# Mutations in a helical minibinder against an Amycolatopsis PhoU domain-containing protein

The starting design was a 77-residue minibinder that laid two helices across a helical face of its target, a PhoU domain-containing protein from Amycolatopsis (possibly a single domain of it). All structures and binding outcomes described here were computed rather than measured.

Target sequence: TGRFGEMAGLVSSMAEDLGAAVEGPTAEVFHSLARTDERVDALYEELMTLVTGPEWTDGVGPAISVALLARFYERFADQVVSVARRVDFALTGELPESAVRDAPAEL

Starting design: MSEREKKAIELLLKSFKQFRILSEIAEEIIERKERGADSPEFEEEAKARAKKALQKLIKLARELEELIEEERRERRQ

Here is the predicted structure of the unmutated complex.
């Protein structure tokens, strides 16, 4: 429950940052979006672990509701990042430096 | 699933429509540049459409925050 409050705040801030990125993209905005997306992903994973773990006693129905809502928040954040990168590429013809630096260092 | 959870999902689904619109605008810009048909007039018009979609997206996200804040107030009662 508290995690959904945090998710809602995070995706709201991401929507505002997307507006800023469209107006004038900067590496700082893309870095912020990437970090926030990672936080949303982490909250999603925590919720999935909770509803599939031994501490969950509320039954399958509520577990499915939590998983579904968490999935939609994660998709929102993913879409912000995806659209920001696509719009930036459309306007500049280059990938943002933050997207390159966020690539995994290993493998 | 509670009525509040259903409303939250509805808001999120409406937001995906705006993400699709933004993606389509970006693809239109790319396509025009590839065929040499880009212009300042087109880019200005495309940015105006993008801003409209962004305003709707931000409003939907704020409605989502308000919905969750309302739940928190009700749980205090």
């Amino acid at each position: 429950t508290g995690r959904f409050g945090e998710m809602a705040g995070l995706v709201s801030s991401m929507a505002e940052d997307l507006g800023a990125a469209v107006e004038g993209p900067t590496a700082e905005v893309f870095h912020s979006l990437a970090r926030t997306d990672e936080r949303v992903d982490a909250l999603y994973e925590e919720l999935m672990t909770l509803v599939t773990g031994p501490e969950w006693t509320d039954g399958v129905g509520p577990a499915i509701s939590v998983a579904l809502l968490a999935r939609f928040y994660e998709r929102f954040a993913d879409q912000v990042v995806s659209v920001a990168r696509r719009v930036d590429f459309a306007l500049t013809g280059e990938l943002p430096e933050s997207a390159v630096r966020d690539a995994p260092a290993e493998l | 699933m509670s009525e509040r959870e259903k409303k939250a999902i509805e808001l999120l689904l409406k937001s995906f429509k705006q993400f699709r619109i933004l993606s389509e605008i970006a693809e239109e810009i790319i396509e025009r540049k590839e065929r040499g048909a880009d212009s300042p007039e087109f880019e200005e018009e495309a940015k105006a459409r993008a801003k409209k979609a962004l305003q709707k997206l931000i409003k939907l996200a704020r409605e989502l925050e308000e919905l969750i804040e309302e739940e928190r107030r009700e749980r205090r009662q």

On binder helix 1, Ile9, Leu12, Leu13, Ser15, Phe16 and Phe19 covered the area around target Phe72 and Phe76. Farther along, binder Glu27 formed a salt bridge with target Arg86. Helix 2 ran along the target's N-terminal region, placing Leu54, Ile58 and Ala61 against it and pairing Arg62 with target Glu16. Each variant was made from, and compared with, the best design so far, termed the reference.

## 1. Binder position 13

The first variant had phenylalanine in place of Leu13, which rested against target Phe72. Our model estimated that the mutation diminished binding, and leucine was kept. Phe13 made no consistent target contact, suggesting that the rigid ring could not reproduce leucine's fit.

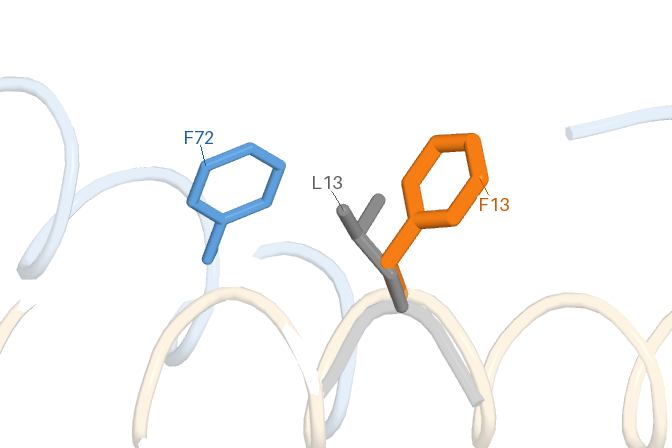
Phenylalanine (orange) in place of binder Leu13 (gray), with target Phe72 (blue). Each close-up shows one of several predicted models, with close polar atoms joined by dashes; the text counts only contacts that most of the models share.

## 2. Binder positions 19 and 34

This variant had leucine in place of Phe19, which contacted target Phe76, Gln79, Val80 and Val83, and arginine in place of Glu34, which had no stable target contact. Binding was predicted to improve, and the variant became the reference.

Leu19 kept all those partners except Gln79, while Arg34 stayed off the interface. Binder Leu57 gained target Ala15, and binder Leu22 loosened from target Val83. A smaller residue at 19 may have let the helices settle differently, although this comparison could not separate the mutations.

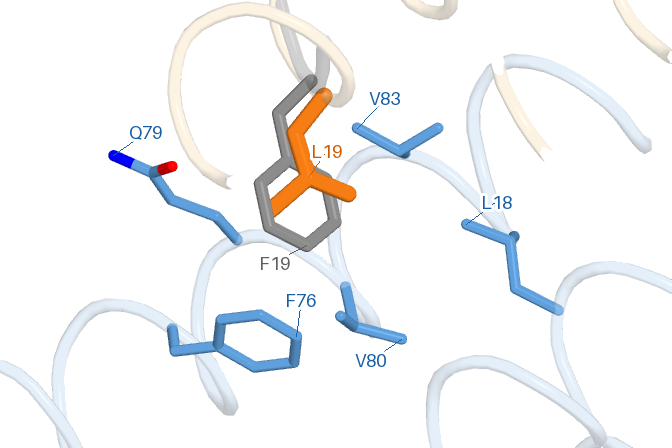
Leucine in place of binder Phe19, with target Phe76, Gln79, Val80 and Val83.

## 3. Binder position 65

Lysine was introduced in place of Glu65, which lay against target Ala8, Gly9 and Ser12 and hydrogen-bonded to the serine. Modelled in complex with the target, the variant was seemingly a stronger binder, and it became the reference.

Lys65 retained only Gly9, and binder Leu19 lost target Phe76, so the contacts did not explain the gain. A positive charge may have better suited this acidic target.

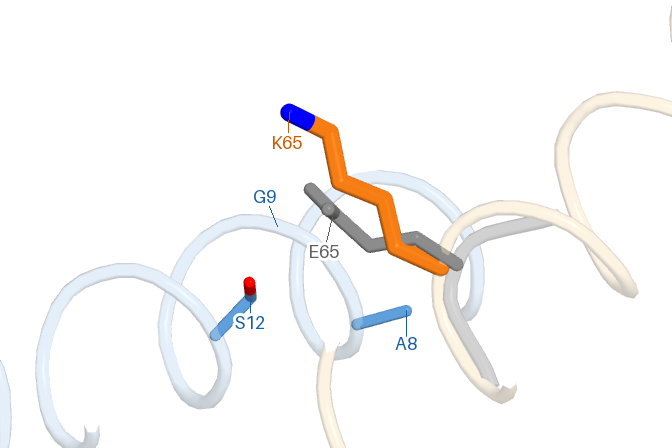
Lysine in place of binder Glu65, with target Ala8, Gly9 and Ser12.

## 4. Binder positions 27 and 54

Tyrosine in place of Glu27 was combined with glutamate in place of Leu54. Glu27 had paired with target Arg86, and Leu54 had covered target Leu18, Gly19 and Val22. Our model estimated that binding fell sharply, and neither mutation was kept.

No reliable arrangement of the complex emerged. Removing a salt bridge and pressing a charge against a nonpolar patch were both plausible causes.

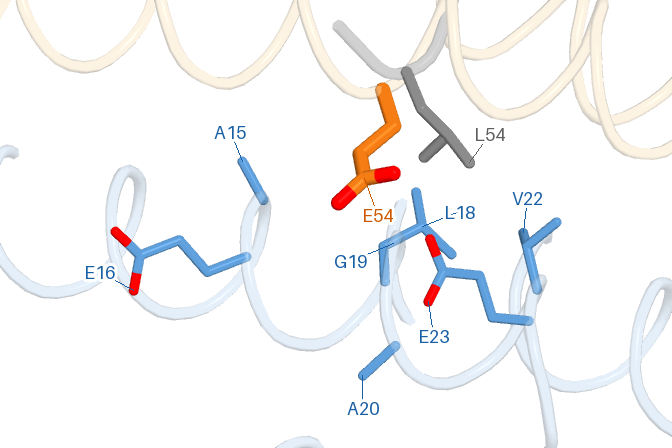
Glutamate in place of binder Leu54, with target residues including Leu18, Gly19, Val22 and Glu23.

## 5. Binder position 27

Leucine was tested in place of Glu27, the salt-bridge partner of target Arg86. Predicted binding deteriorated greatly, and glutamate was retained. Leu27 only grazed the arginine. Loss of the charge pair probably contributed, despite added contacts from binder Leu19 to target Phe76 and binder Ile68 to target Gly5.

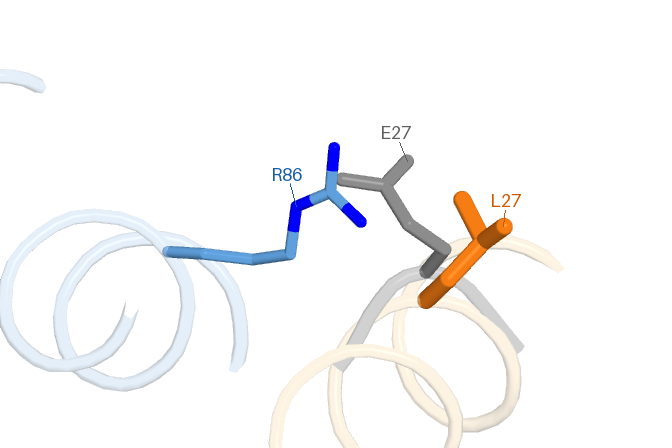
Leucine in place of binder Glu27, with target Arg86.

## 6. Binder positions 65 and 72

This variant had glutamate in place of Lys65, which touched target Gly9, and lysine in place of Arg72, which had no regular target partner. In the modelled complex it appeared to be a weaker binder, and it was set aside.

Glu65 kept Gly9 and recovered the hydrogen bond to target Ser12, while Lys72 made no lasting contact. Although the mutations came together, the result agreed with the preference for lysine in variant 3.

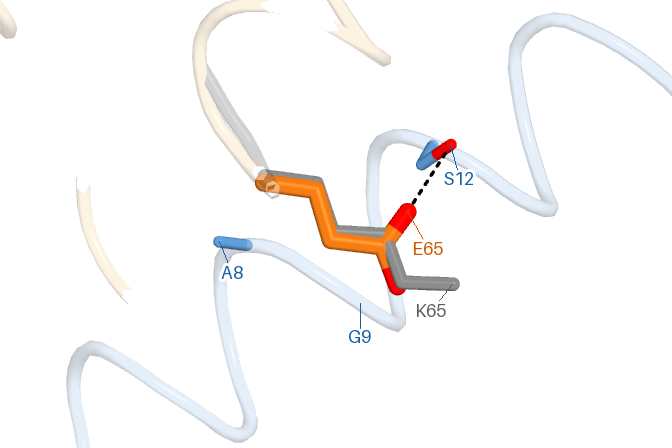
Glutamate in place of binder Lys65, with target Ala8, Gly9 and Ser12.

## 7. Binder position 30

Arginine was introduced in place of Ile30, which sat against target Phe89 and Ala90. Our model estimated that this diminished binding, so isoleucine stayed.

Arg30 kept both contacts and binder Leu19 regained target Phe76, but the bridge from binder Glu27 to target Arg86 disappeared. One helical turn from Glu27, the new arginine may have competed for that carboxylate or repelled Arg86.

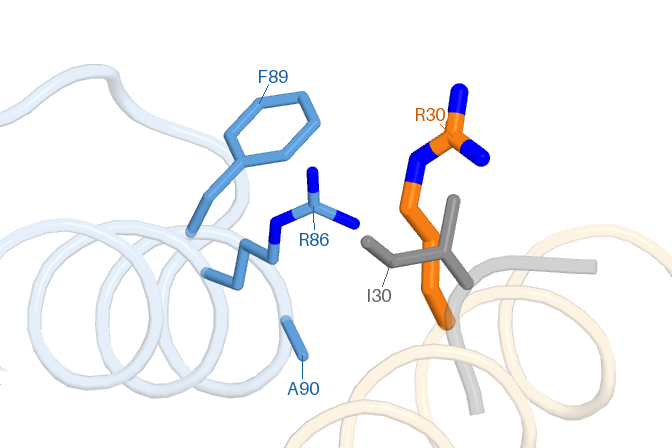
Arginine in place of binder Ile30, with target Arg86, Phe89 and Ala90.

## 8. Binder position 19

The next variant had tyrosine in place of Leu19, which contacted target Val80 and Val83. Binding was predicted to deteriorate severely, and the reference was unchanged. The binder could not be placed with confidence, but a bulky ring bearing a hydroxyl was plausibly a poor match for this valine-lined site.

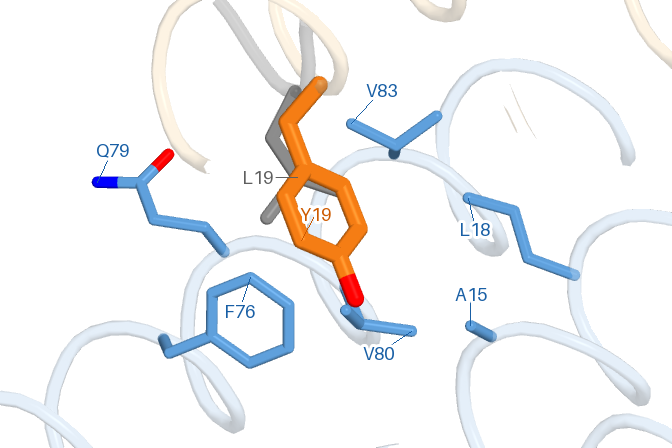
Tyrosine in place of binder Leu19, with target Phe76, Gln79, Val80 and Val83.

## 9. Binder position 57

Alanine was tested in place of Leu57, which spanned target Ala15 and Phe76. As modelled, the variant was seemingly a much weaker binder, and it was discarded.

Ala57 scarcely reached Ala15. Helix 1 contacts also shifted: binder Phe16 lost target Phe72, and binder Leu19 traded target Val83 for Phe76 and Gln79. A methyl group was probably too short to fill the space between the target helices.

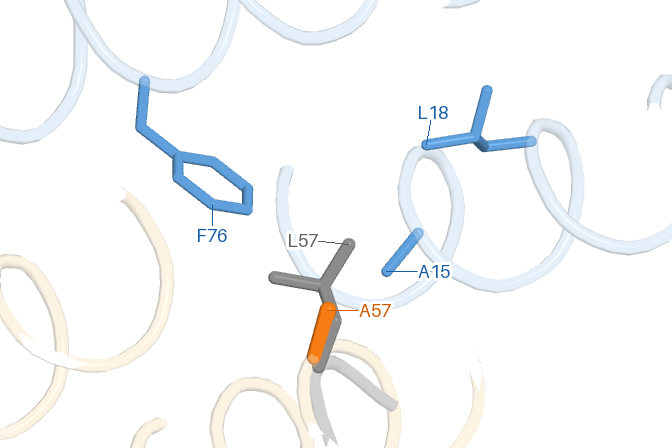
Alanine in place of binder Leu57, with target Ala15, Leu18 and Phe76.

## 10. Binder positions 61 and 62

Tyrosine in place of Ala61 accompanied lysine in place of Arg62. Ala61 had lain against target Ser12, and Arg62 had bridged to target Glu16. Our model estimated a large loss of binding, and both original residues stayed.

No dependable binding orientation was found. Tyrosine may have been too large for the close approach at Ser12, although a contribution from lysine could not be excluded.

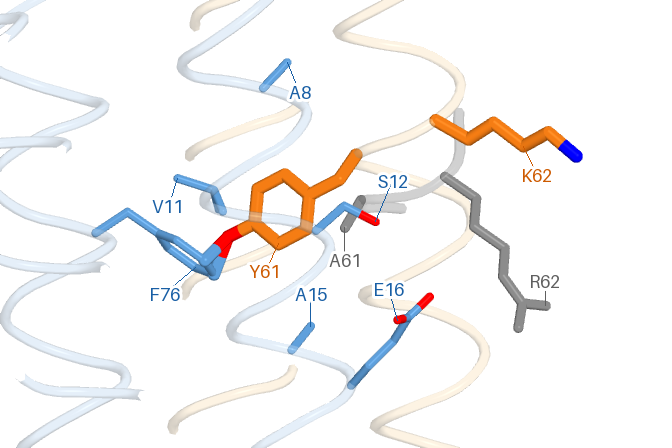
Tyrosine and lysine in place of binder Ala61 and Arg62, with target Ser12, Ala15 and Glu16.

## 11. Binder position 62

This variant had tyrosine in place of Arg62, the partner of target Glu16. Computed binding deteriorated, and arginine was kept. Tyr62 merely brushed target Ser12. Losing the salt bridge likely outweighed gains elsewhere, which included binder Lys65 against target Ala8 and binder Ile68 against target Phe4.

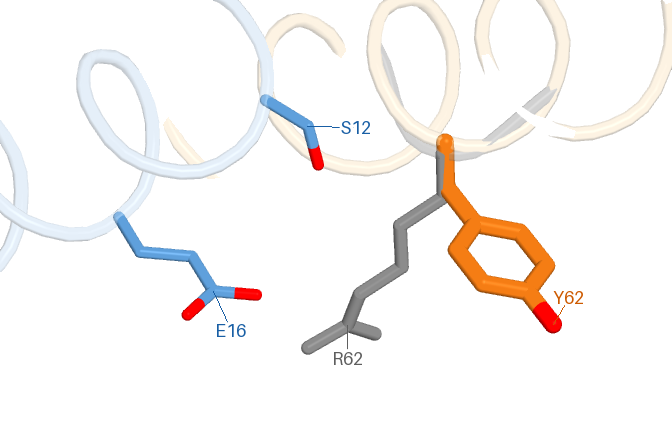
Tyrosine in place of binder Arg62, with target Ser12 and Glu16.

## 12. Binder position 5

Proline was introduced in place of Glu5, which made glancing contact with target Ser65. The modelled variant appeared to bind far more weakly and was not carried forward.

Pro5 had no persistent target contact, and binder Met1 lost Ser65. Because proline lacks a backbone amide hydrogen, it may have disturbed the start of helix 1, even where the original side chain touched little.

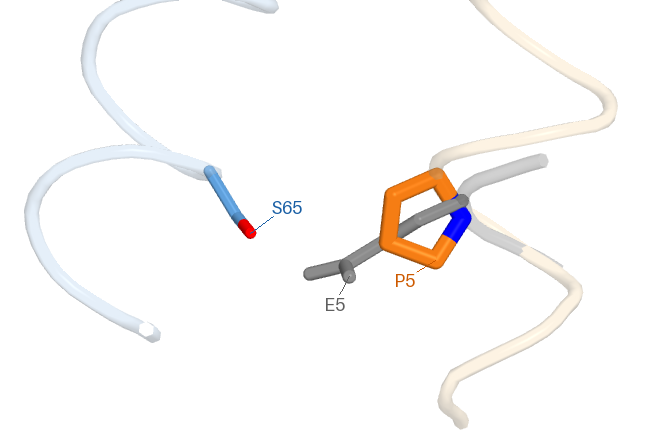
Proline in place of binder Glu5, with target Ser65.

## 13. Binder position 27

Lysine was tested in place of Glu27, which paired with target Arg86. Our model estimated that the mutation diminished binding, and glutamate remained.

Lys27 still lay against Arg86, presumably exchanging attraction for repulsion. Charge alone did not explain why neutral leucine had fared worse, though lysine may have better tolerated exposure to water.

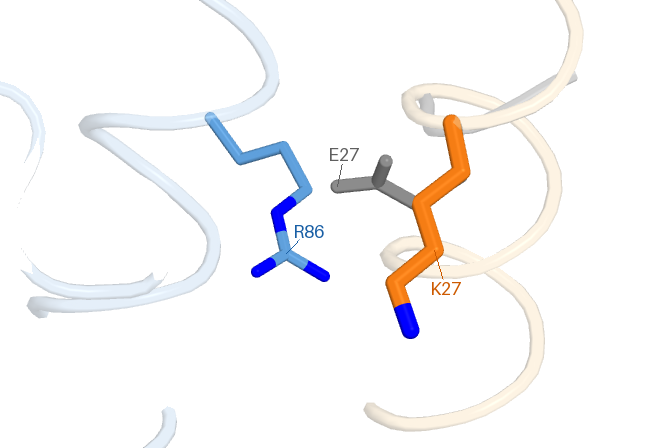
Lysine in place of binder Glu27, with target Arg86.

## 14. Binder positions 19 and 57

This variant had isoleucine in place of Leu19, which touched target Val80 and Val83, and proline in place of Leu57, which touched target Ala15 and Phe76. Predicted binding deteriorated markedly, and neither was adopted.

Ile19 contacted target Phe76, Gln79 and Val83, Pro57 hardly reached Ala15, and binder Phe16 lost target Phe72. The resemblance to variant 9 suggested lost packing at 57, perhaps with helix distortion, but the effect of isoleucine was not isolated.

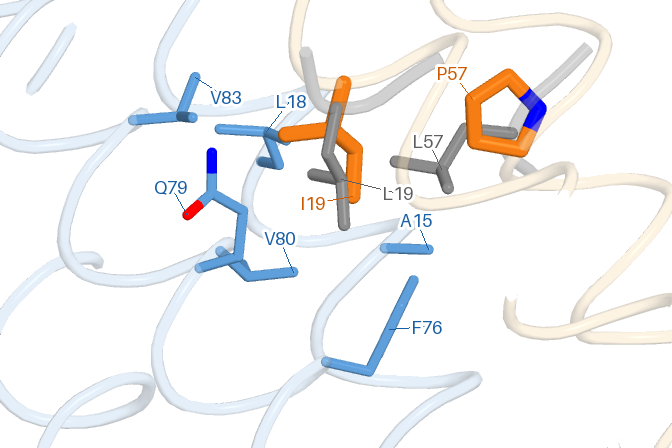
Isoleucine and proline in place of binder Leu19 and Leu57, with target Ala15, Phe76, Val80 and Val83.

## 15. Binder positions 22 and 27

Glutamine in place of Leu22 was combined with lysine in place of Glu27. Leu22 had lightly touched target Leu18, Val83 and Val87, while Glu27 had bridged to target Arg86. In the model, the variant was seemingly a much weaker binder, and the reference stood.

Gln22 skimmed target Val22 and Val83, and Lys27 met Arg86 without a salt bridge. The decline exceeded that for Lys27 alone, suggesting an added cost for polarity at 22.

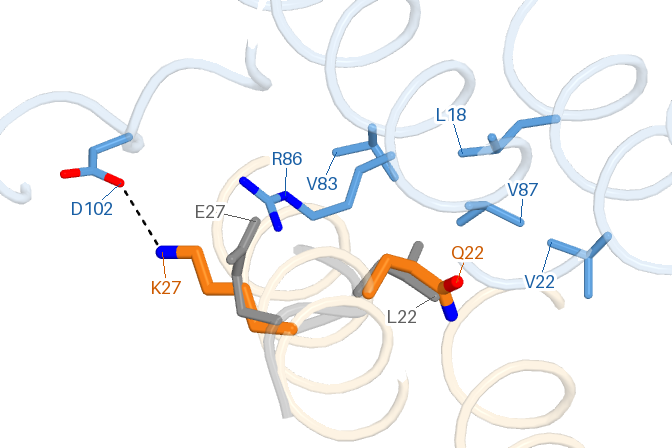
Glutamine and lysine in place of binder Leu22 and Glu27, with target Leu18, Val22, Val83 and Arg86.

## 16. Binder position 19

Phenylalanine was restored in place of Leu19, which rested on target Val80 and Val83. Our model estimated that this diminished binding, so leucine was retained.

Phe19 additionally reached target Phe76 and Gln79, and binder Leu22 regained Val83, but binder Leu57 lost target Ala15. This reversal isolated a benefit of leucine from variant 2. The larger ring may have held helix 2 away from the target.

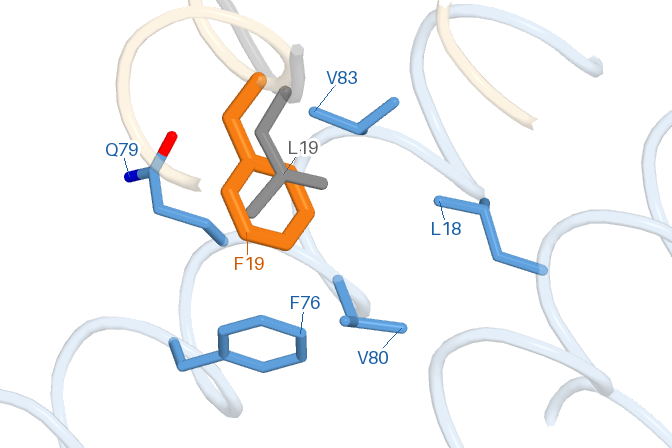
Phenylalanine in place of binder Leu19, with target Phe76, Gln79, Val80 and Val83.

## 17. Binder position 12

Phenylalanine was introduced in place of Leu12, which lay among target Phe72, Tyr73 and Phe76. Binding was predicted to improve, and this variant became the reference.

Phe12 kept the same partners, probably filling the aromatic cluster more fully through ring-to-ring packing. Binder Glu5 gained target Leu69, while binder Met1 and Leu13 lost target Ser65 and Phe72, respectively.

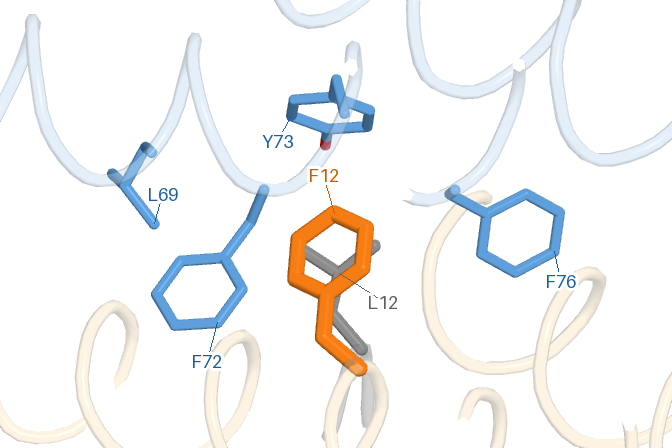
Phenylalanine in place of binder Leu12, with target Leu69, Phe72, Tyr73 and Phe76.

## 18. Binder positions 27 and 68

This variant had aspartate in place of Glu27, the partner of target Arg86, and valine in place of Ile68, which touched target Ala8. Modelled with the target, it was seemingly no different as a binder, and the reference was kept. Asp27 preserved the salt bridge and Val68 the Ala8 contact, suggesting that shorter side chains of the same character sufficed.

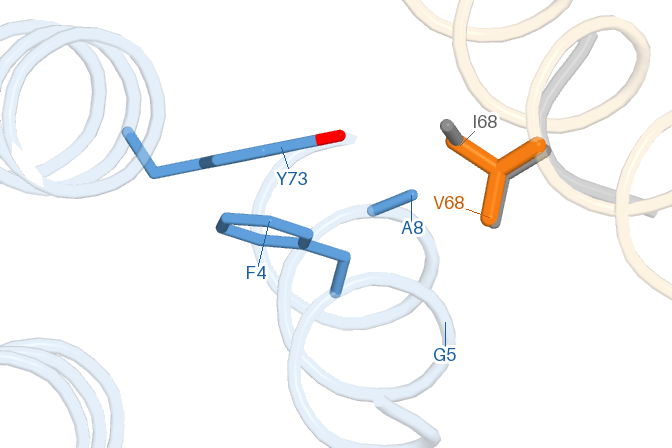
Valine in place of binder Ile68, with target Phe4, Gly5, Ala8 and Tyr73.

## 19. Binder position 68

Valine was tested alone in place of Ile68, which rested on target Ala8. Our model estimated that binding was essentially unchanged, and isoleucine stayed.

Val68 contacted target Phe4 and Ala8, and binder Lys65 also reached Ala8, without evident benefit. By comparison, aspartate in the preceding variant was probably near neutral too.

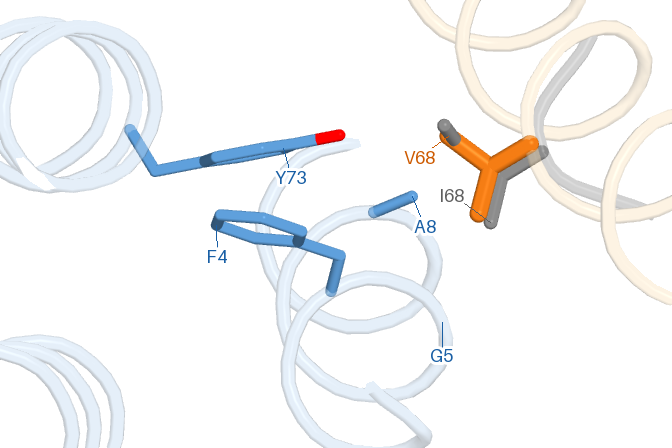
Valine in place of binder Ile68, shown beside target Phe4, Gly5, Ala8 and Tyr73.

## Final design and target preferences

Variant 17 was the best design overall and was predicted to bind far better than the start. It carried phenylalanine in place of Leu12, leucine in place of Phe19, arginine in place of Glu34 and lysine in place of Glu65. The contribution of Arg34 was never tested alone.

Final design: MSEREKKAIELFLKSFKQLRILSEIAEEIIERKRRGADSPEFEEEAKARAKKALQKLIKLARELKELIEEERRERRQ

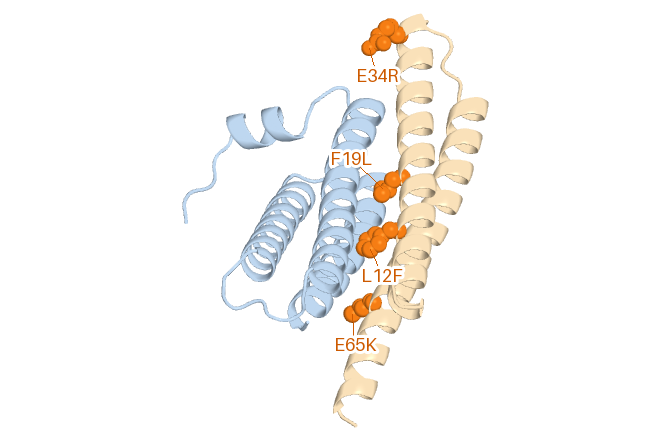
The final complex, with the target pale blue, the binder pale orange and side chains differing from the start as orange spheres.

The predictions favored a hydrophobic core with side chains sized to each site: phenylalanine at binder position 12 against target Phe72, Tyr73 and Phe76, leucine at 19 against target Val80 and Val83, and leucine at 57 spanning target Ala15 and Phe76. Binder Ile9, Phe16, Ile58 and Leu64 also lined the confidently modelled interface but were not varied. Around this core, the predictions favored an acidic residue at 27 for target Arg86, arginine at 62 for target Glu16, and lysine over glutamate at 65.

They disfavored breaking either salt bridge, and argued against phenylalanine at binder position 13, aromatic rings at 19, arginine at 30, alanine at 57 and proline within the helices. Paired mutations suggested, less firmly, keeping 22 and 54 nonpolar and 61 small. Overall, matching side-chain size and charge to the target served predicted binding better than simply touching more of it.